Swapping residues in a minibinder against a nuclear transport factor 2 family protein

The target is a nuclear transport factor 2 family protein from Acidobacteriota.

Target sequence: MIRPLSCLLMPALLLAAPTPKNLSPAGTVERQIELFNAHDLEGFLALFADDVEVSEIPGTSAPTGKARLRELYAERFRANPDLHASAKAQMLSGTFVIQKEVIKGRAGKSDPLEALVIYQVKAGKIVKMWGLRD

Starting binder sequence: SEEEEDEDERKERILKSLMKIIEEMKEEDKEYPKEVRKFIALIFALIMDSSTSISERVREKIRKYMKEFGVDEDEVKEFAKKVEKKDEDEDE

Predicted complex (target, then binder):
Amino acid sequence: MIRPLSCLLMPALLLAAPTPKNLSPAGTVERQIELFNAHDLEGFLALFADDVEVSEIPGTSAPTGKARLRELYAERFRANPDLHASAKAQMLSGTFVIQKEVIKGRAGKSDPLEALVIYQVKAGKIVKMWGLRD
Amino acid sequence: SEEEEDEDERKERILKSLMKIIEEMKEEDKEYPKEVRKFIALIFALIMDSSTSISERVREKIRKYMKEFGVDEDEVKEFAKKVEKKDEDEDE
């Protein structure tokens, strides 16, 4: 079932005119958290490479792609209007950003979700992301 | 003991996955320094802090990696406390 696109048109492009060229790996991840917290789906997705790989530890990584992320996060934002992420314990190594993330506001869940998240960032875009939940 | 075996296998798979990521970090950042060591300490703290007992087999694997990367067990414990209770970006 395809929803009408009128809700997502045009003004988001002006808001999402990101300039990833200026962002370090840490800046890219920080911006991604900000857009996640704004529930700005297209802005959030703009920080990912088209062929981004996303995996859960201890699983194997699999090609996910931005189109798949759009589907997953559209539903996640819709289902969880109070969803909020914060980051702590950040470490940086080259193009890698590692941090502990705390997700609050999941519908039906009073306890926050904690995960170790590892990002690899190239040219201002997240090319790989691994998650290890507590 | 049966639940411990399943947790053992899960923790070993977690360790294996994380070590692969560390190898990718080494290939890119030729420098094998404090930040990689801190990352390894964080990994071990998270595994040890998962609120379940850690079998001696998993503990031995952790010790092997700690020795390989020069990470001290006290360092892991200290780091685990900082991550769990205190936000390092906060005003402390």
């Amino acid at each position: 079932m395809i929803r009408p696109l009128s809700c997502l048109l045009m003004p988001a492009l002006l808001l999402a005119a990101p300039t990833p060229k200026n962002l370090s790996p840490a800046g890219t991840v920080e911006r991604q958290i900000e857009l996640f917290n704004a529930h700005d789906l297209e802005g959030f997705l703009a920080l990912f490479a088209d062929d981004v790989e996303v995996s859960e530890i201890p699983g194997t990584s699999a090609p996910t792609g931005k189109a798949r992320l759009r589907e997953l996060y559209a539903e996640r934002f819709r289902a969880n209007p109070d969803l909020h992420a914060s980051a702590k314990a950040q470490m940086l190594s080259g193009t890698f950003v590692i941090q502990k993330e705390v997700i609050k506001g999941r519908a039906g869940k009073s306890d926050p979700l904690e995960a170790l998240v590892i990002y690899q960032v190239k040219a201002g875009k997240i090319v790989k992301m691994w998650g290890l939940r507590d | 003991s049966e639940e411990e075996e399943d947790e053992d296998e899960r923790k070993e798979r977690i360790l294996k996955s994380l070590m692969k990521i560390i190898e990718e970090m080494k290939e890119e950042d030729k420098e094998y320094p404090k930040e990689v060591r801190k990352f390894i300490a964080l990994i071990f703290a998270l595994i040890m802090d998962s609120s379940t007992s850690i079998s001696e087999r998993v503990r031995e694997k952790i010790r092997k990696y700690m020795k390989e990367f020069g990470v001290d067990e006290d360092e892991v414990k200290e780091f685990a406390k900082k991550v769990e209770k205190k936000d390092e970006d906060e005003d402390e």

All structures and binding effects described here are computed, and none has been tested by experiment.

How does F39L look for binding? In the starting design, our first template, F39 of the binder's second helix rests against target M91, I98 and I118. The prediction is poor: binding deteriorates. The mutant cannot be placed on the target with confidence, so its contacts are unknown. Leucine is hydrophobic too, but probably lacks the breadth to cover this patch as a ring does. F39 stays.

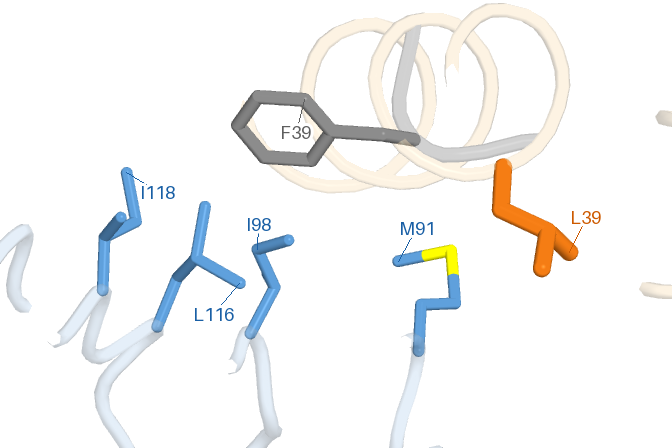
F39L laid onto the template's pose near target M91, I98, L116 and I118, with the old side chain gray, the new one orange and target residues blue. Each close-up shows one of several predicted models, with close polar atoms joined by dashes; the text counts only contacts that most of the models share.

What is the binding consequence of M25I/K82E? M25, in the first helix, touches target F96 and I98, while K82, in the fourth, has no lasting contact. Predicted binding is enhanced. I25 touches only F96, which binder E28 now meets as well, and E82 makes no regular contact. The shorter, branched isoleucine may sit more neatly beside F96, but neither swap is tested alone, so the credit cannot be divided. Both enter the template.

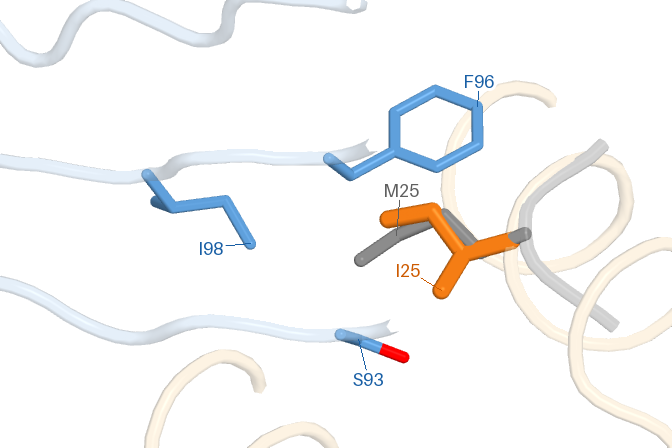
M25I with target S93, F96 and I98.

Will L42F let the binder engage the target more strongly? L42, in the second helix, leans on target M91. Yes, much more strongly, according to the prediction. F42 spreads across target A89, Q90, M91 and I98. Binder F39 also reaches target L92, E24 meets target W130, and E28 trades its hydrogen bonds to target T95 for a salt bridge with K122, while binder I21 leaves target I118. The ring likely fills space that leucine left open, letting the helices settle differently. L42F is carried forward.

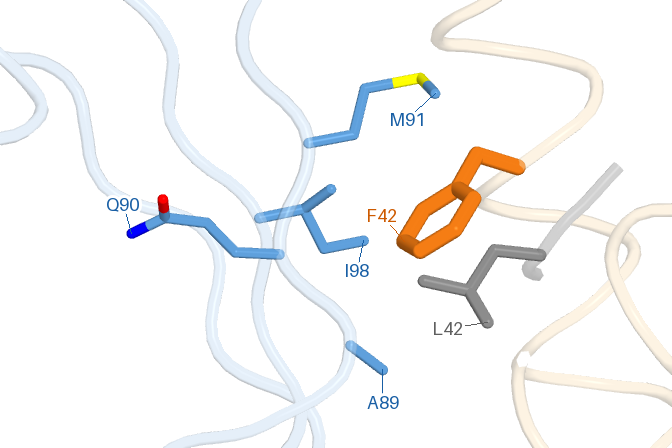
L42F with target A89, Q90, M91 and I98, the old binder laid onto the new pose.

If we introduce S17Y/I43V, should we expect the binder to improve? S17, in the first helix, sits against target P58 and hydrogen-bonds to the backbone of G59, and I43, in the second, touches target I98. No, expect a steep decline. No reliable bound arrangement emerges. Tyrosine may be too bulky for serine's place beside the target loop, and valine may fall short of I98, but either swap could be responsible. The template is unchanged.

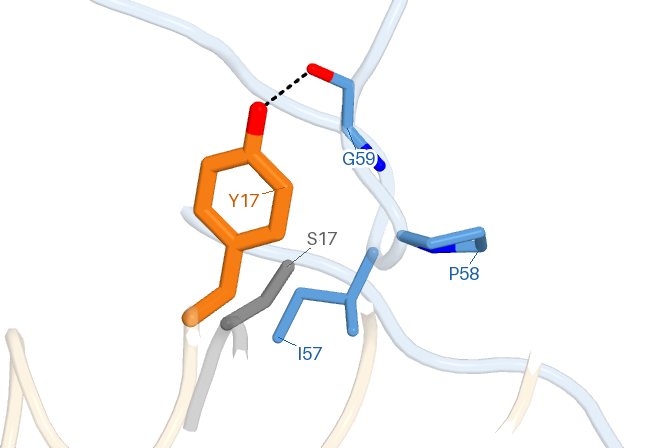
S17Y with target I57, P58 and G59.

Does F39L reduce affinity now that F42 is present? In this template, F39 lies among target M91, L92, S93, F96, V97 and I98. Yes, it reduces predicted affinity sharply. Of these partners, L39 keeps only I98. Binder F42 also loses target Q90, and I43 loses I98. Although binder I21 regains target I118 and E28 its hydrogen bond to T95, the smaller side chain seems to leave the center of the interface underfilled. The mutant is dropped.

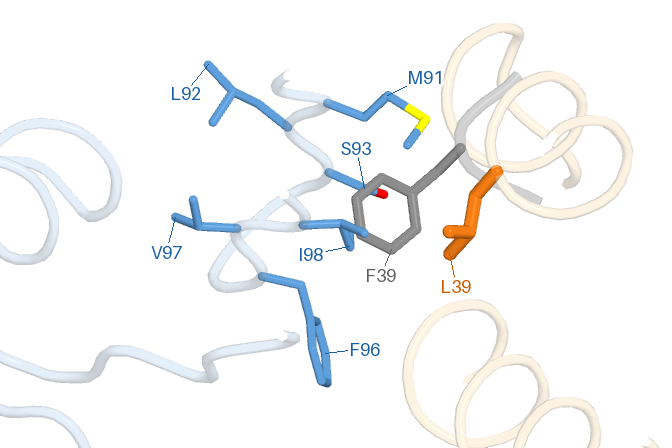
F39L with target M91, L92, S93, F96, V97 and I98.

How does F39Y look for binding? This swap adds a hydroxyl to the ring that spans target M91 to S93 and F96 to I98. Very poor, with a large predicted loss. Y39 touches just M91 and S93. Binder I21 and E28 return to target I118 and T95, but the salt bridges from binder E28 to target K122 and from binder D87 to target K88 disappear. The site probably has no room or suitable partner for the hydroxyl, so being aromatic is not enough. The template keeps phenylalanine.

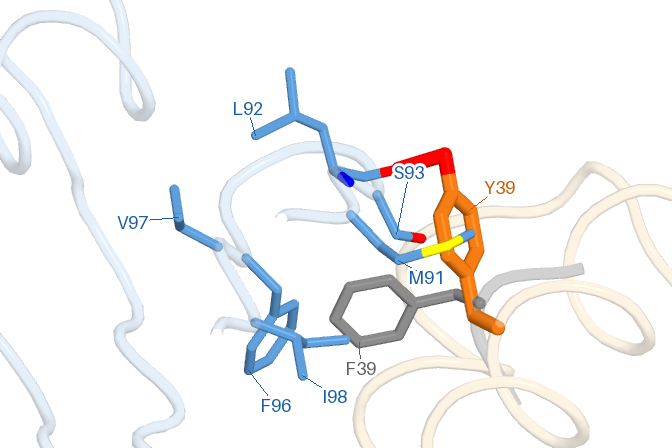
F39Y with target M91, L92, S93, F96, V97 and I98.

What does I43L mean for binding? I43, a helical turn along from F39, contacts target I98. Predicted binding is essentially unaltered. L43 makes the same contact, which suggests that a hydrophobic side chain of this size serves here whichever way it branches. With nothing gained, I43 remains.

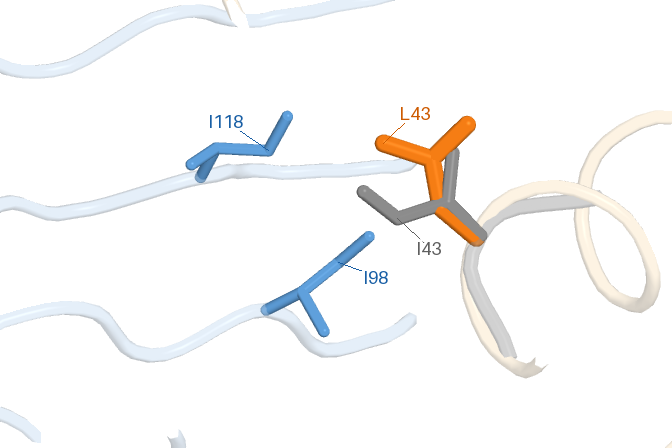
I43L with target I98 and I118.

Will R13Y/L18Y give a stronger hold on the target? Both positions are in the first helix, where R13 lies against target P58 and L18 against I57. No, the predicted hold is far weaker. The modeling finds no convincing complex. The rigid rings may crowd this edge of the interface, or Y18 may disturb the binder's own packing, but the paired swaps leave the cause open. Neither is kept.

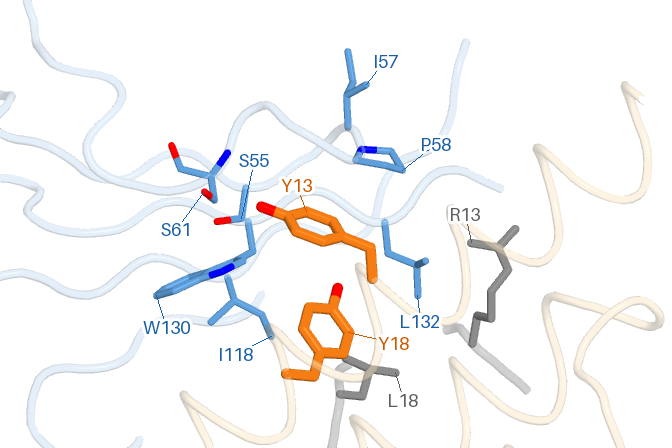
R13Y/L18Y with target residues including I57, P58, W130 and L132.

Should we expect an improvement from E28K/D29L? E28, late in the first helix, touches target F96 and forms a salt bridge with K122, while D29, in the following loop, only grazes target S93 to F96. No, expect binding to fall a long way. Where the mutant would sit is uncertain. Lysine at 28 would face a like charge on K122, a plausible source of trouble, though D29L may contribute too. Both acidic residues stay.

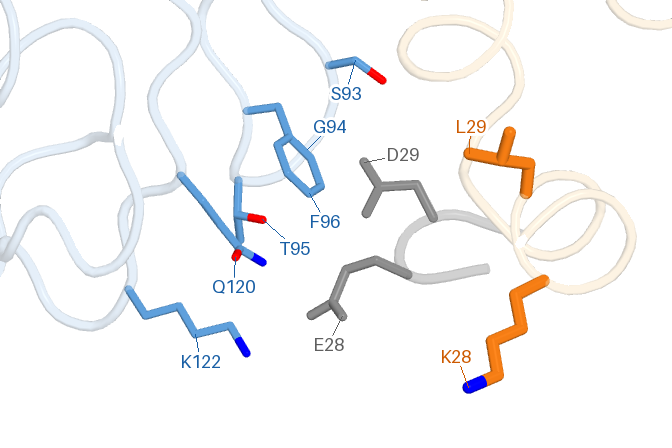
E28K/D29L laid onto the template's pose near target S93 to F96, Q120 and K122.

Does F39I lower the binder's affinity? It replaces the ring that contacts target M91, L92, S93, F96, V97 and I98. Yes, predicted affinity drops greatly. I39 retains only S93 and I98. Binder K86 picks up target K88, but binder L46 comes away from target I98 and L116. Like leucine, isoleucine is apparently too compact to replace a flat ring, and the disturbance extends along the helix. The swap is set aside.

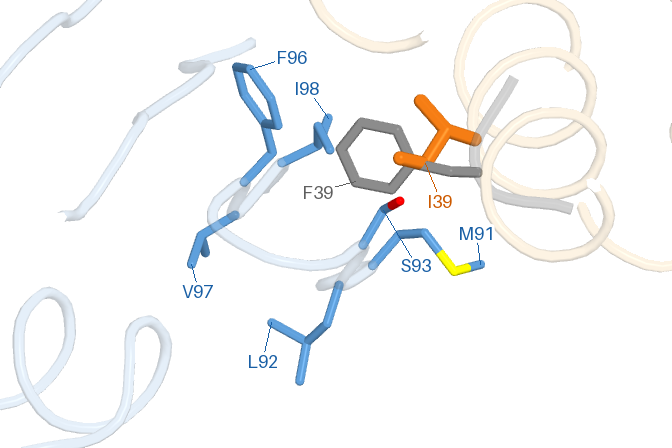
F39I with target M91, L92, S93, F96, V97 and I98.

How does L46K look for binding? L46, further along the second helix, nestles against target I98 and L116. Very poor: modeled binding deteriorates badly. K46 gives up both for a salt bridge with target D134. The first helix picks up contacts with target I57, I118 and T95, but binder E24 loses target W130, E28 loses K122, and F39 loses L92. An exposed charge pair, competing with water, likely cannot repay the lost hydrophobic packing. L46 is retained.

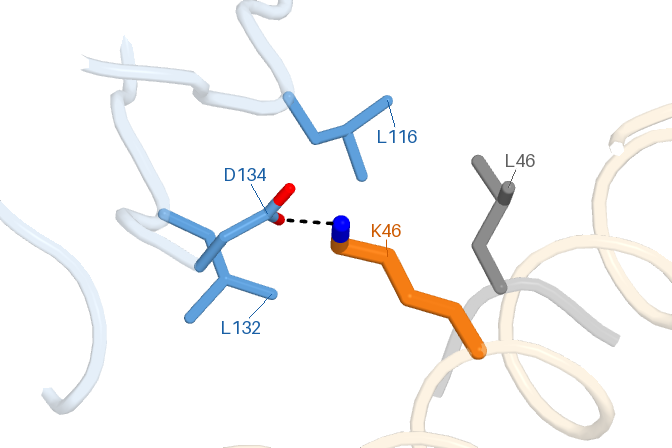
L46K with target L116, L132 and D134, the old binder laid onto the new pose.

What is the binding consequence of S51F? S51 sits in a loop after the second helix and makes no steady contact with the target. Binding is predicted to be enhanced. F51 makes none either, so the contacts do not explain the gain. An effect on the binder's own shape is possible, but is only a guess. S51F joins the template.

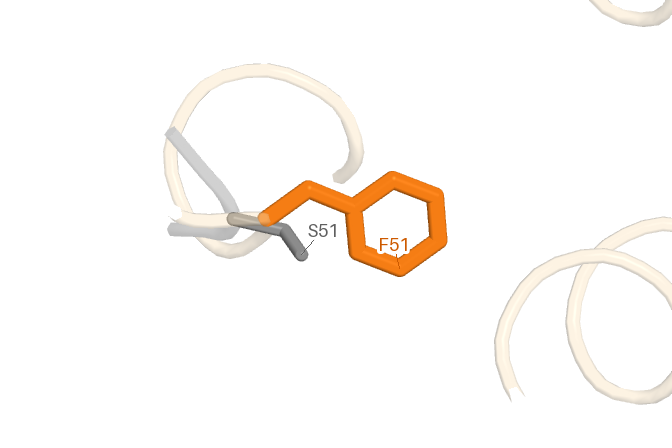
S51F, with no target residue near enough to be drawn.

Will I14V/K86E let the binder engage more strongly? I14, in the first helix, touches target P58 and L132, and K86, in the fourth, brushes target A89 and Q90. No, about as strongly in the model. V14 keeps both partners and E86 hydrogen-bonds to the backbone of A89, while binder S17 loses its bond to target G59. The swaps may each matter little, or they may cancel out. Neither is adopted.

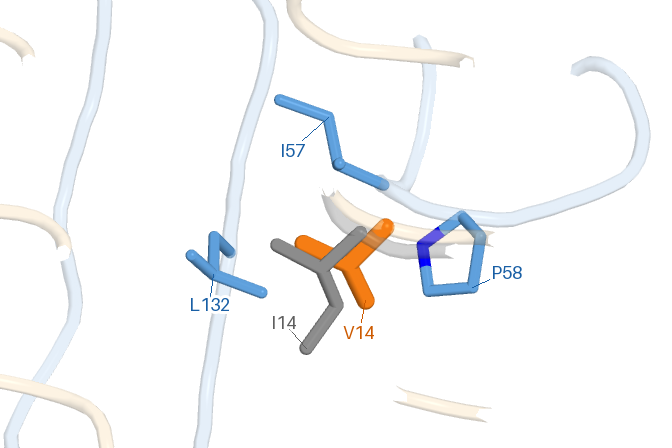
I14V with target I57, P58 and L132.

If we introduce K38N, should the binder improve? K38, in the second helix, makes only glancing contact with target M91. No, expect no meaningful change. N38 is just as peripheral, so lysine's length and charge seem to contribute little here. The template stays as it is.

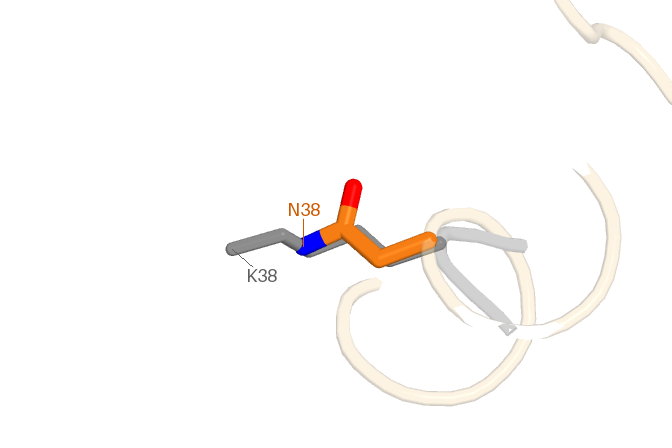
K38N, with no target residue within drawing range.

Does F39I reduce affinity with F51 in the template? F39 still lies against target M91 to S93 and F96 to I98. Yes, predicted affinity falls, though less steeply than before. I39 holds M91, L92, S93 and I98 but misses F96 and V97. Binder I21 and K86 gain target I118 and K88, while binder L46 loses target I98 and S17 its hydrogen bond to G59. Again, isoleucine seems unable to span the site. F39 remains.

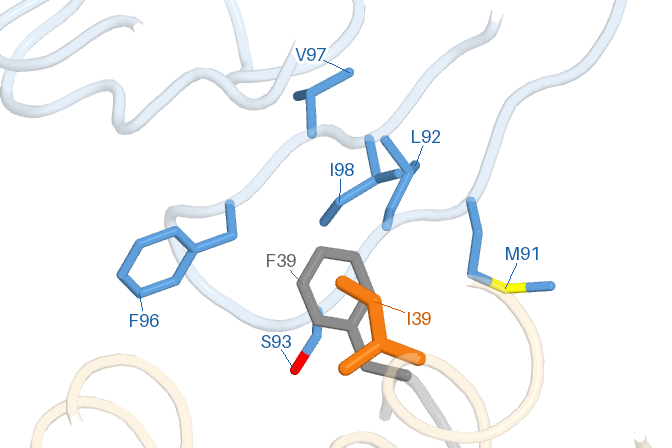
F39I in the template carrying F51, with target M91, L92, S93, F96, V97 and I98.

How does D29M look for binding? D29, in the loop after the first helix, now rests on target F96. Poor: predicted binding deteriorates. M29 touches target G94 as well as F96, while binder E24 loses its close packing against target K128. These small shifts do not clearly explain the decline, though a polar side chain may better suit the binder's loop. D29 is kept.

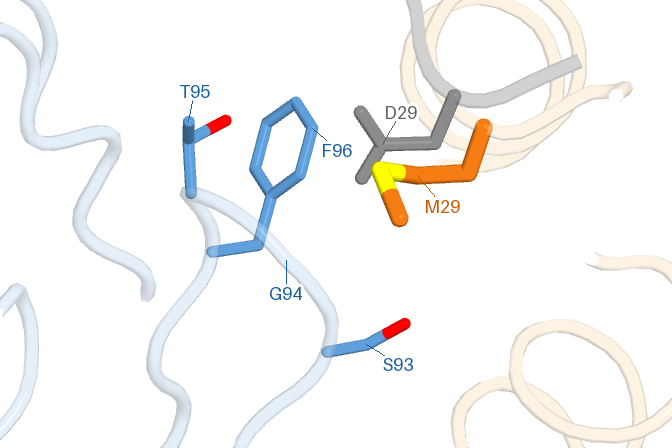
D29M with target S93, G94, T95 and F96.

The best design overall carries M25I/L42F/S51F/K82E. It is predicted to bind far better than the starting design, and its interface is modeled with confidence.

Final binder sequence: SEEEEDEDERKERILKSLMKIIEEIKEEDKEYPKEVRKFIAFIFALIMDSFTSISERVREKIRKYMKEFGVDEDEVKEFAKEVEKKDEDEDE

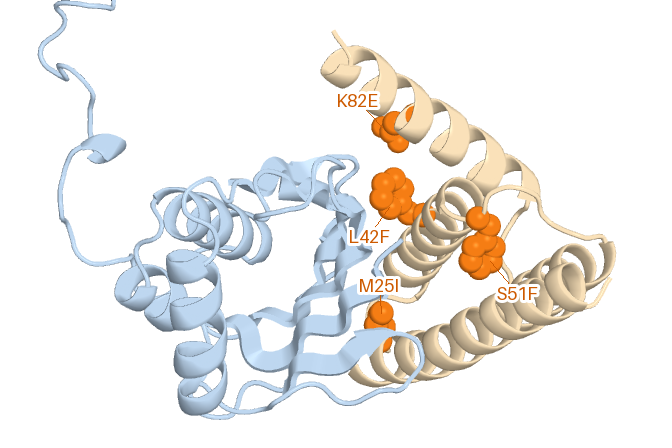
The whole final complex, with the target pale blue, the binder pale orange and the side chains that differ from the start as orange spheres.

What does this target want from a binder? The predictions favor a hydrophobic face on the second helix, covering the target's strands around M91 and I98. Binder positions 39 and 42 do best with phenylalanine, 43 accepts isoleucine or leucine, and 46 favors leucine against target I98 and L116. In the first helix, the best design sets a small serine at 17 beside target P58 and G59, and aliphatic side chains at 14, 18, 21 and 25 against target I57, P58, F96, W130 and L132. Around them, binder E24, E28, D49 and D87 pair with target K128, K122, K100 and K88, though none of these bridges is tested alone. F51 is favored for reasons the contacts do not reveal, and position 38 tolerates asparagine.

The predictions argue against leucine, isoleucine or tyrosine at 39, lysine at 46 and methionine at 29. They also disfavor S17Y/I43V, R13Y/L18Y and E28K/D29L, though only as pairs.